# Editing a helical minibinder against a polymer-forming cytoskeletal protein

The binder covered a surface of short strands and loops, with hydrophobic side chains flanked by charged ones. That surface belongs to a polymer-forming cytoskeletal protein from Methanosarcinales, and the sequence used may be one domain of it.

Target sequence: METEYIKKHPASDTFIIKRRSFFDKDVILTGNVIVGAGSDFWGDLIVEGDIELGKGSIVKGSITAKNAIIGPNCNIGGNVKVTGNLVLLDGSDITGLAKAEGNMTIRPHVVARATECAGDIEIMGKTDIKSIRSGRKVIARRS

Starting minibinder, 71 residues: NEEEREEFLQELAEVLRDELEDMKGISKEQKDKVVEMAVEAFEESIKKPGHFGLTYLLLEELAEIVKEEEQ

Co-folded model of the target and the binder:
Amino acid sequence: METEYIKKHPASDTFIIKRRSFFDKDVILTGNVIVGAGSDFWGDLIVEGDIELGKGSIVKGSITAKNAIIGPNCNIGGNVKVTGNLVLLDGSDITGLAKAEGNMTIRPHVVARATECAGDIEIMGKTDIKSIRSGRKVIARRS
Amino acid sequence: NEEEREEFLQELAEVLRDELEDMKGISKEQKDKVVEMAVEAFEESIKKPGHFGLTYLLLEELAEIVKEEEQ
């Protein structure tokens, strides 16, 4: 799907969403996606491949993807569920459940109600996470 | 086609510049170099079937490399 705000690379299934884009409905993409900073999604963001969500973006619904990087200071109103690895960058805020079937990396100042993964959870610095469940181990690091 | 490729890469460069804007300890010229390196790395990564380059983590690594090269 290509629009004024969404560009696709001709040689791969990778989409890029322009910075500060606004979507009032669910966004469903059948490849990988790089989301520009400050984009605003009122619905769900459903990605069949990998997603990088640009800093300061807001998703009022939930995110589904294979692997995901949630950029700094993003706000997710629902859940983030990935079948691979999940990276939560500095200051991101997830109201619901952050779940990965692989590993999870959590940077400083992340806020989440719950994090759960089948693999390792690595936490870097101070966070505010009410529930943490790992199928392997939880590793806490300074800086 | 080549026009679609160029439009995509222009947008990618703009997205990456935004991500670097608040990064401390790196000059404007260094940020430009990091963006150039990241766009090149992205295009190399997609030449492999099913491969996706995670650009944000790459930016941090490239920024450290560029800072060290100038010291």
């Amino acid at each position: 799907m290509e629009t004024e705000y969404i560009k696709k690379h001709p040689a791969s299934d990778t989409f890029i969403i322009k910075r500060r884009s606004f979507f009032d409905k669910d966004v469903i993409l059948t490849g990988n996606v790089i989301v520009g900073a400050g984009s605003d999604f009122w619905g769900d963001l459903i990605v069949e491949g990998d997603i990088e969500l640009g800093k300061g973006s807001i998703v009022k619904g939930s995110i589904t993807a294979k692997n995901a990087i949630i950029g700094p200071n993003c706000n997710i109103g629902g859940n983030v569920k990935v079948t691979g690895n999940l990276v939560l960058l500095d200051g991101s805020d997830i109201t619901g459940l952050a779940k990965a079937e692989g590993n999870m990396t959590i940077r400083p100042h992340v806020v989440a109600r719950a994090t759960e993964c089948a693999g390792d959870i690595e936490i870097m610095g101070k966070t505010d996470i009410k529930s943490i469940r790992s199928g392997r181990k939880v590793i806490a690091r300074r800086s | 086609n080549e026009e679609e490729r160029e439009e995509f890469l222009q947008e990618l460069a703009e997205v990456l510049r935004d991500e670097l804007e608040d990064m401390k300890g790196i000059s404007k010229e260094q940020k430009d170099k990091v963006v150039e390196m990241a766009v090149e790395a992205f295009e190399e990564s997609i030449k492999k079937p099913g491969h996706f380059g995670l650009t944000y983590l790459l930016l941090e690594e490239l920024a450290e490399i560029v800072k060290e090269e100038e010291q």

Every structure and binding effect described here was predicted by computation, not measured. Each step was made on the best design so far, called the reference, and compared with it. All edits were to the binder.

## 1. F42→Y

Binder F42, in helix 2, rested against target H9, T14 and I34. Relative to the reference, F42→Y made the design a poorer predicted binder, and it was dropped. The tyrosine stayed on target H9 and hydrogen-bonded to S12 and T14 but left I34, while binder F8 lost target F15. The new polar bonds apparently did not repay the disturbed packing.

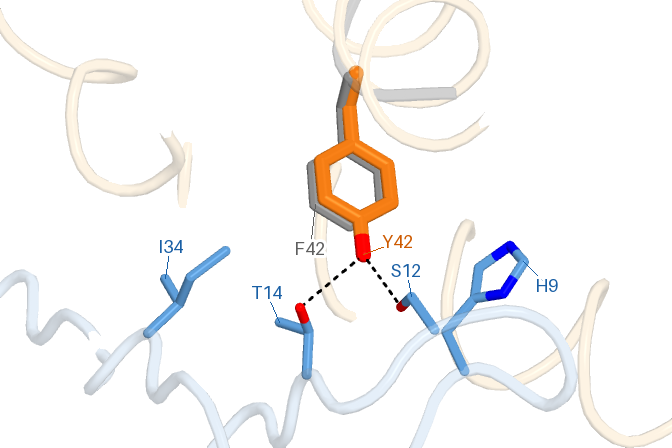
F42→Y beside target H9, S12, T14 and I34, with the old side chain gray, the new one orange and target residues blue. These views use one predicted model apiece and draw its polar contacts as dashes; the text follows the consensus of the predictions, so the two can differ.

## 2. E11→W

Binder E11, in helix 1, lay against target I16 and K18. With E11→W, modelled binding deteriorated sharply, and the reference stood. The tryptophan also reached target K7, but the pose shifted: binder R5 left target P10, and binder F8 left target T14 and F15. The bulky ring probably could not fit without displacing the helix.

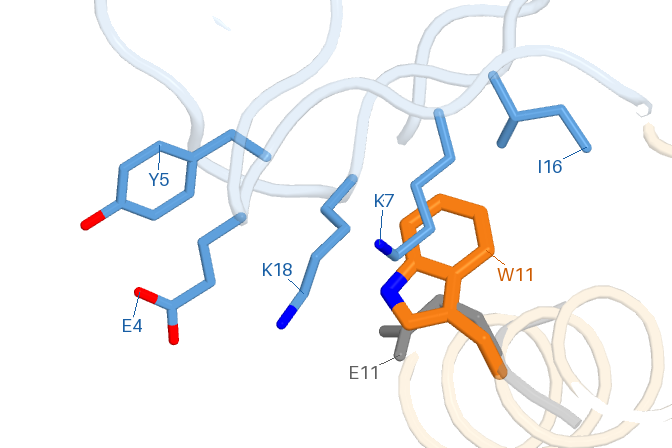
E11→W near target K7, I16 and K18, with the old binder laid onto the new pose.

## 3. F8→T

Binder F8, in helix 1, sat among target K7, K8, H9, T14, F15 and I16. When F8→T was applied, predicted binding went down, so phenylalanine stayed. Threonine hydrogen-bonded to the backbone of target K8 but reached only K7 through H9, and binder V15 lost target I16. The small side chain seemed unable to span the site.

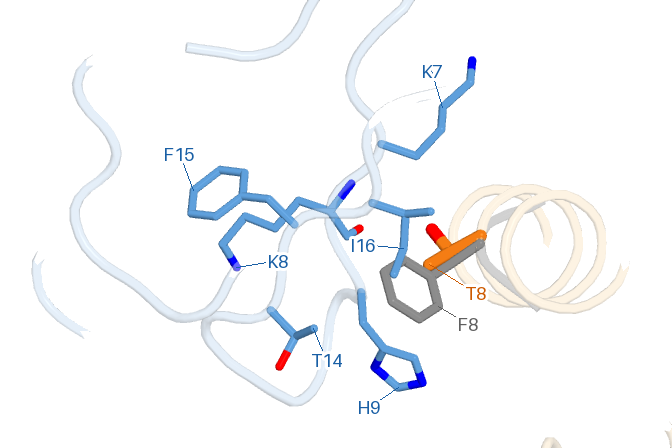
F8→T among target K7, K8, H9, T14, F15 and I16.

## 4. Y56→F

Binder Y56, in helix 3, touched target P72 and L89, and its backbone hydrogen-bonded to target E52. With Y56→F, the modelled association improved, and this design became the reference. Phenylalanine kept the backbone bond and settled instead against target I34, E52 and G54. Binder E21 also gained a salt bridge to target K55. Removing the hydroxyl probably let the ring enter a spot where a polar group would be costly to bury.

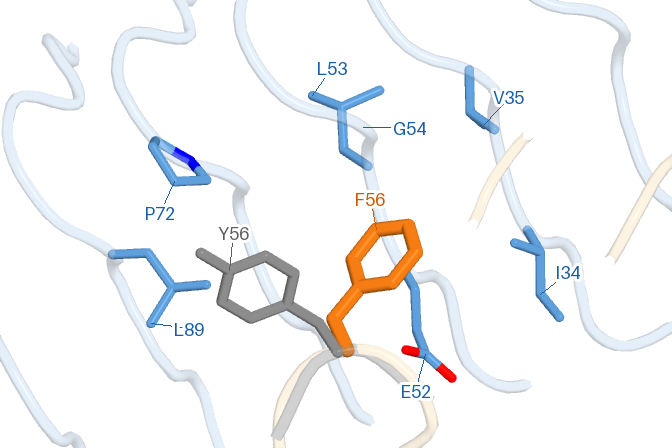
Y56→F with target I34, E52, G54, P72 and L89.

## 5. E4→M + F8→I

In helix 1, binder E4 touched target P10, and binder F8 bridged the target's K7–H9 and T14–I16 stretches. The binder carrying E4→M + F8→I showed a loss of predicted affinity and was set aside. Methionine only grazed target E2, isoleucine missed target T14 and F15, and binder V15 again lost target I16. The shorter reach recalled step 3, although either edit could have contributed.

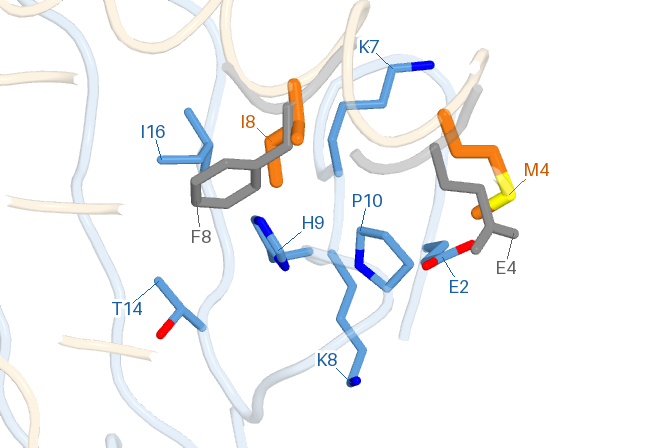
E4→M + F8→I near target E2, H9, P10, T14 and I16.

## 6. L12→D + V15→H

In helix 1, binder L12 contacted target I16 and I34, and binder V15 contacted target I16 and G36. L12→D + V15→H made the design a far poorer binder in the model, and neither edit was kept. Aspartate touched only target I16, histidine only target I34, and binder F56 lost its hold on that I34. Burying charged or polar groups on this hydrophobic patch was a likely cost, with each edit's share unknown.

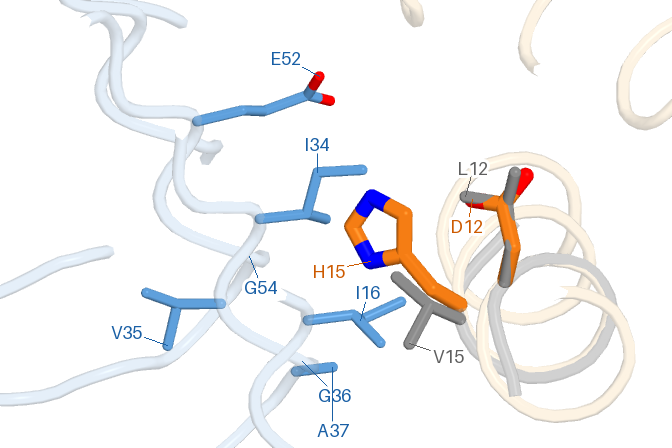
L12→D + V15→H over target I16, I34 and G36.

## 7. F8→W + F56→Y

Binder F8 filled its site between target K7 and I16, while binder F56 lay on target I34, E52 and G54. For F8→W + F56→Y, computed binding deteriorated greatly, leaving the reference in place. Tryptophan hydrogen-bonded to the backbones of target K7 and T14 but lost F15. Tyrosine turned back to target L89, without the backbone bond to target E52. Undoing step 4 probably explained part of the loss, and the tryptophan's own effect was not isolated.

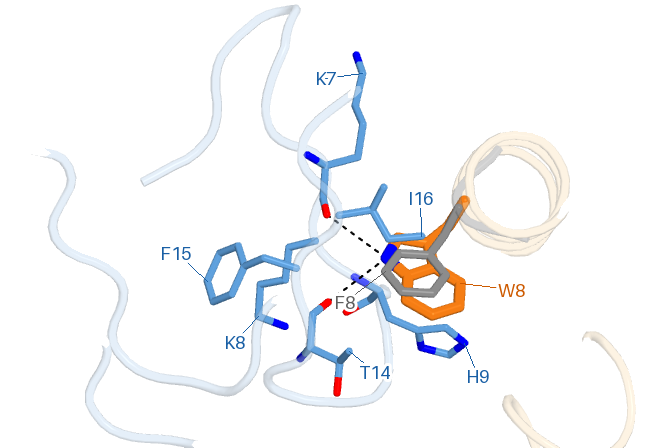
F8→W among target K7, H9, T14, F15 and I16.

## 8. F52→A + T55→M

Binder F52, in the loop before helix 3, touched target N32, D50 and E52. Binder T55, in that helix, hydrogen-bonded to target E52 through both backbone and side chain. When F52→A + T55→M was applied, predicted binding went up, and both edits joined the reference.

Alanine had no lasting target contact, and methionine kept just the backbone bond. Elsewhere, binder D18 reached target A37, binder F56 reached target I69, and binder E60 formed a salt bridge with target R107. Taking a large ring off a polar, acidic patch may have let helix 3 seat better, but neither edit could be credited alone.

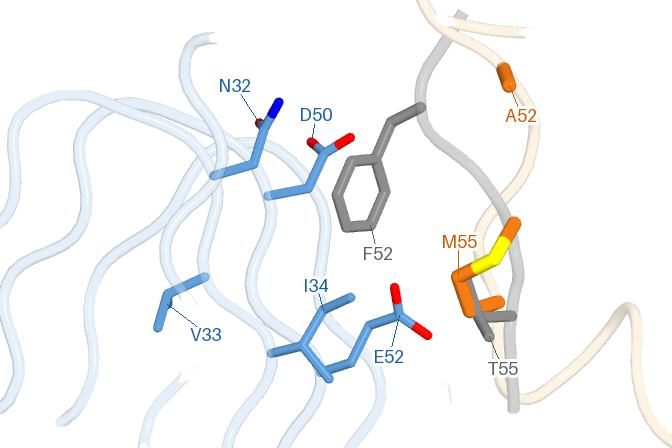
F52→A + T55→M beside target N32, I34, D50 and E52.

## 9. R5→E + L9→Y

In helix 1, binder R5 leaned on target P10, and binder L9 brushed target H9. The binder carrying R5→E + L9→Y showed essentially no change in predicted affinity and was not adopted. Glutamate kept the proline contact. Tyrosine packed against target H9 and hydrogen-bonded to it, while binder E43 lost its bond to that histidine and binder E4 and F8 lost some packing. Gains and losses may have cancelled.

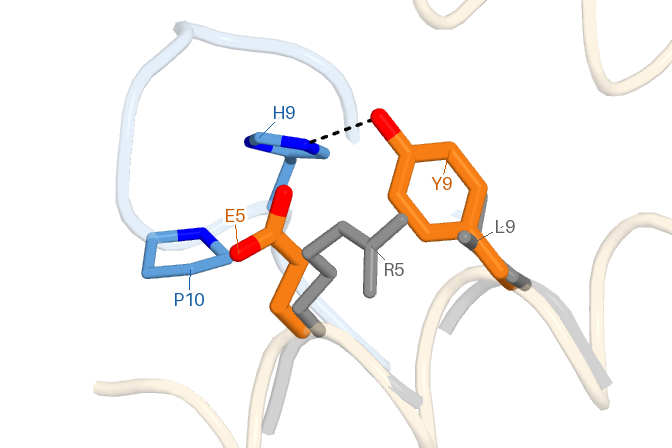
R5→E + L9→Y beside target H9 and P10.

## 10. E19→N + F42→L

Binder E19, in helix 1, lay along target G54 and K55 and hydrogen-bonded to the latter's backbone. Binder F42 touched target H9 and T14. E19→N + F42→L made the design a much poorer predicted binder, and the pair was discarded. Asparagine only skimmed target A37 and K55, leucine made no stable contact, and binder E21 lost its salt bridge to target K55. Both replacements appeared too short, though their effects were not separated.

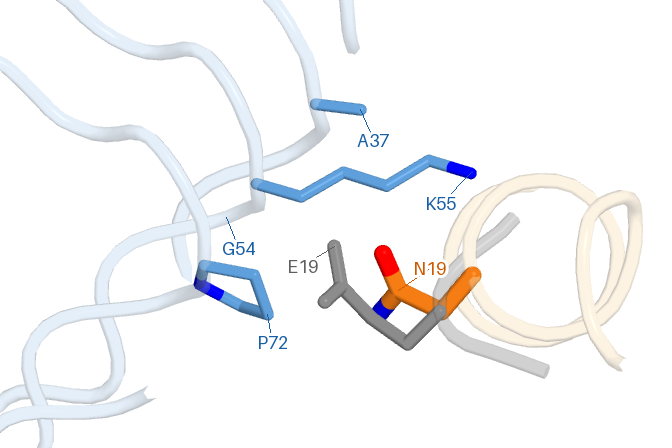
E19→N near target A37, G54 and K55.

## 11. L12→Q + L54→A

Binder L12 covered target I16, and binder L54, in the loop before helix 3, touched target D50, E52 and I69. With L12→Q + L54→A, modelled binding deteriorated severely, and the reference was retained. The variant could not be placed reliably on the target, so no contacts explained the result. As in step 6, a polar residue at binder position 12 was a suspect.

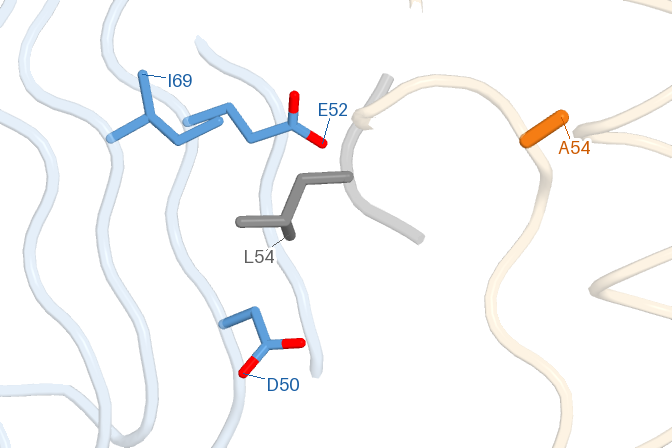
L54→A near target D50, E52 and I69, with the variant laid onto the earlier design's pose.

## 12. E19→I

Binder E19 held the target's G54–K55 loop through packing and a hydrogen bond to its backbone. When E19→I was applied, predicted binding went down steeply, so glutamate stayed. Isoleucine found no consistent partner, and binder E4, F8 and V15 each lost some contact. A branched hydrocarbon cannot accept a hydrogen bond, which suggested that the glutamate helped hold all of helix 1 in position.

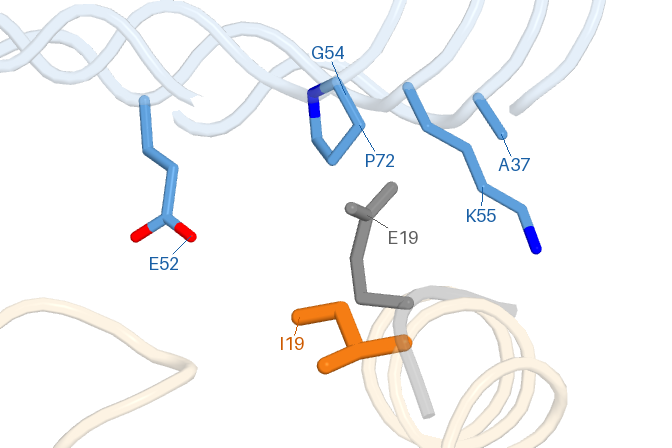
E19→I near target A37, G54, K55 and P72.

## 13. F8→L

Binder F8 still joined target K7–H9 to T14–I16. With F8→L, the modelled association weakened, and the edit was dropped. Leucine kept target K7, K8, H9 and I16 but, like threonine and isoleucine, missed T14 and F15. Hydrophobicity alone seemed insufficient without the reach of the flat ring.

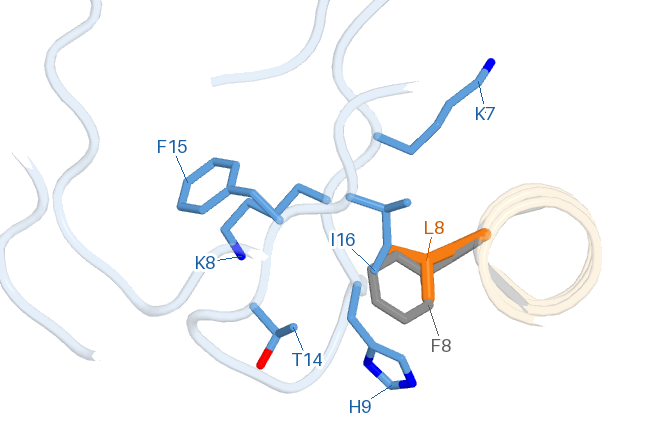
F8→L among target K7, K8, H9, T14, F15 and I16.

## 14. F8→Y + V15→W

Binder F8 occupied that same site, and binder V15 sat against target I16 and G36. The binder carrying F8→Y + V15→W showed a large loss of predicted affinity and was rejected. Tyrosine preserved the phenylalanine's contacts. Tryptophan moved onto target I34 and E52 and bonded to the backbone of target V35, while binder E19 lost its packing on target G54 and K55. Crowding at binder position 15 was the likelier cause, though it was not tested alone.

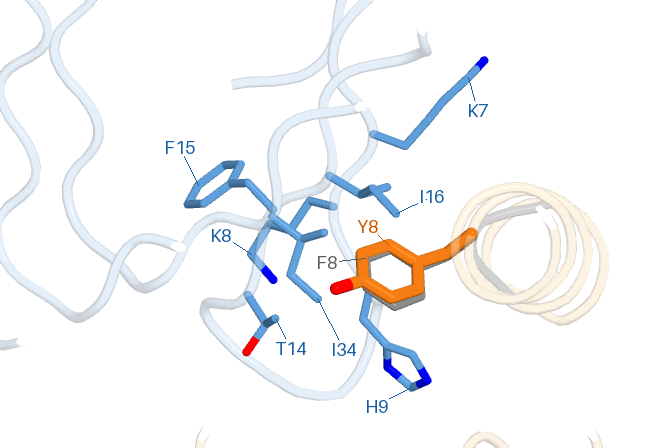
F8→Y among target K7, H9, T14, F15, I16 and I34.

## 15. I46→V + L54→T

Binder I46, in helix 2, touched target H9 and S12, and binder L54 touched target D50, E52 and I69. I46→V + L54→T gave a roughly equivalent predicted binder, and the reference stood. Valine kept the isoleucine's partners and added target A11, while threonine made only faint contact with target E52 and I69. Both positions appeared to tolerate trimming, at least together.

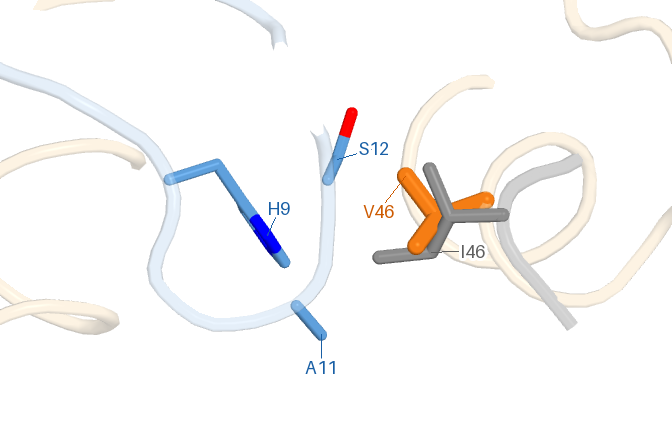
I46→V beside target H9, A11 and S12.

## 16. R5→E

Binder R5, which rested on target P10, was now edited alone. With R5→E, computed binding persisted about unchanged, and arginine was retained. Glutamate touched target H9 and P10 and hydrogen-bonded to the histidine, which lost its bond to binder E43. The sign of the charge here seemed to matter little.

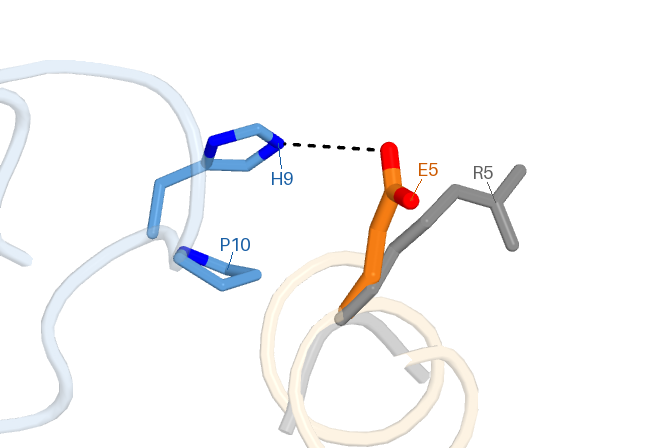
R5→E beside target H9 and P10.

## 17. L9→Y

Binder L9 made only glancing contact with target H9. When L9→Y was applied alone, predicted binding stayed flat, and the edit was not kept. Tyrosine again packed and hydrogen-bonded with target H9, as binder E43 lost its bond there and binder F8 lost target F15. Together with step 16, this suggested that step 9 had combined two individually neutral edits.

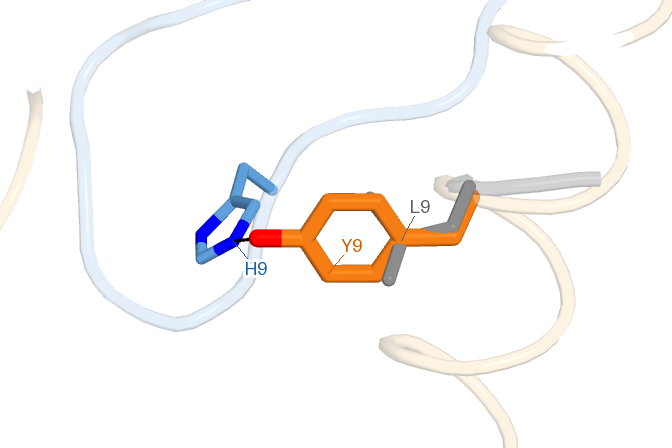
L9→Y beside target H9.

## 18. N1→K + L54→A

Binder N1, at the tip of the chain, grazed target P10, and binder L54 lay on target D50, E52 and I69. With N1→K + L54→A, the modelled association seemed to hold, and the reference was unchanged. Lysine remained just as peripheral, and alanine kept only target I69. Tolerance of alanine here pointed to L12→Q as the likely cause of the loss in step 11.

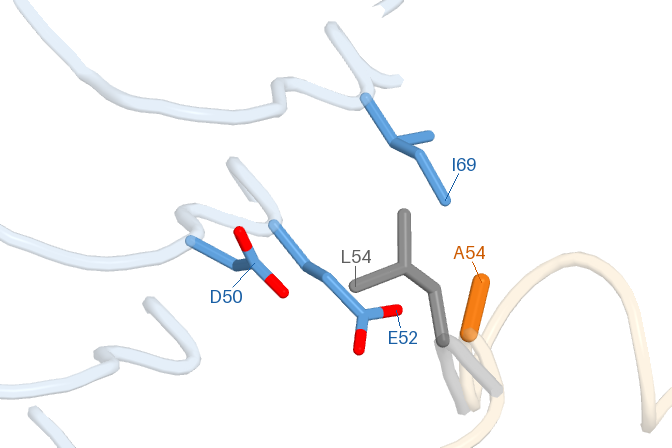
L54→A beside target D50, E52 and I69.

## The resulting design

The best design was the reference from step 8, carrying F52→A + T55→M + Y56→F. It was predicted to bind far better than the start, with a confidently modelled interface.

Final sequence: NEEEREEFLQELAEVLRDELEDMKGISKEQKDKVVEMAVEAFEESIKKPGHAGLMFLLLEELAEIVKEEEQ

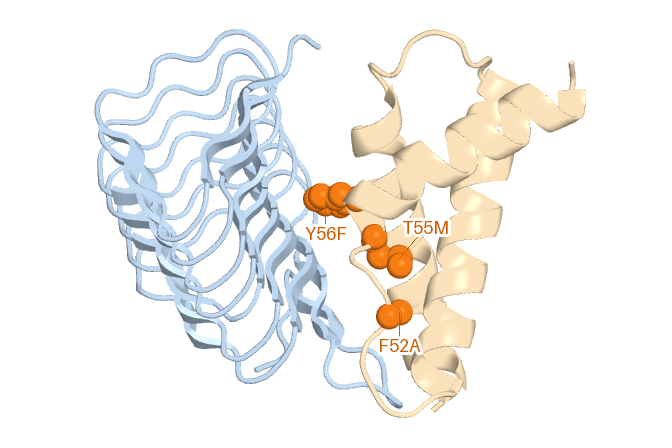
The whole final complex, with the target pale blue, the binder pale orange and the side chains that differ from the start as orange spheres.

## What this target wants from a binder

The predictions favored a helix 1 with a closely fitted hydrophobic face and a polar anchor. That meant phenylalanine at binder position 8 to span target K7–H9 and T14–I16, and glutamate at binder position 19 to bond to the backbone of target K55. Paired edits also supported leucine at binder position 12 and a compact valine at 15, both over target I16.

On the other helices, the predictions favored phenylalanine over tyrosine at binder positions 42 and 56, the first against target H9 and T14, the second against target I34 and E52–G54. Alanine at binder position 52 and methionine at 55 were favored as a pair. Binder positions 1, 5, 9, 46 and 54 tolerated edits without gain.

The predictions disfavored a shorter side chain at binder position 8, tryptophan at 11 and a hydrophobic replacement at 19, and probably also polar groups at 12 and bulk at 15. New hydrogen bonds brought no predicted benefit when existing packing or bonds were given up to make them.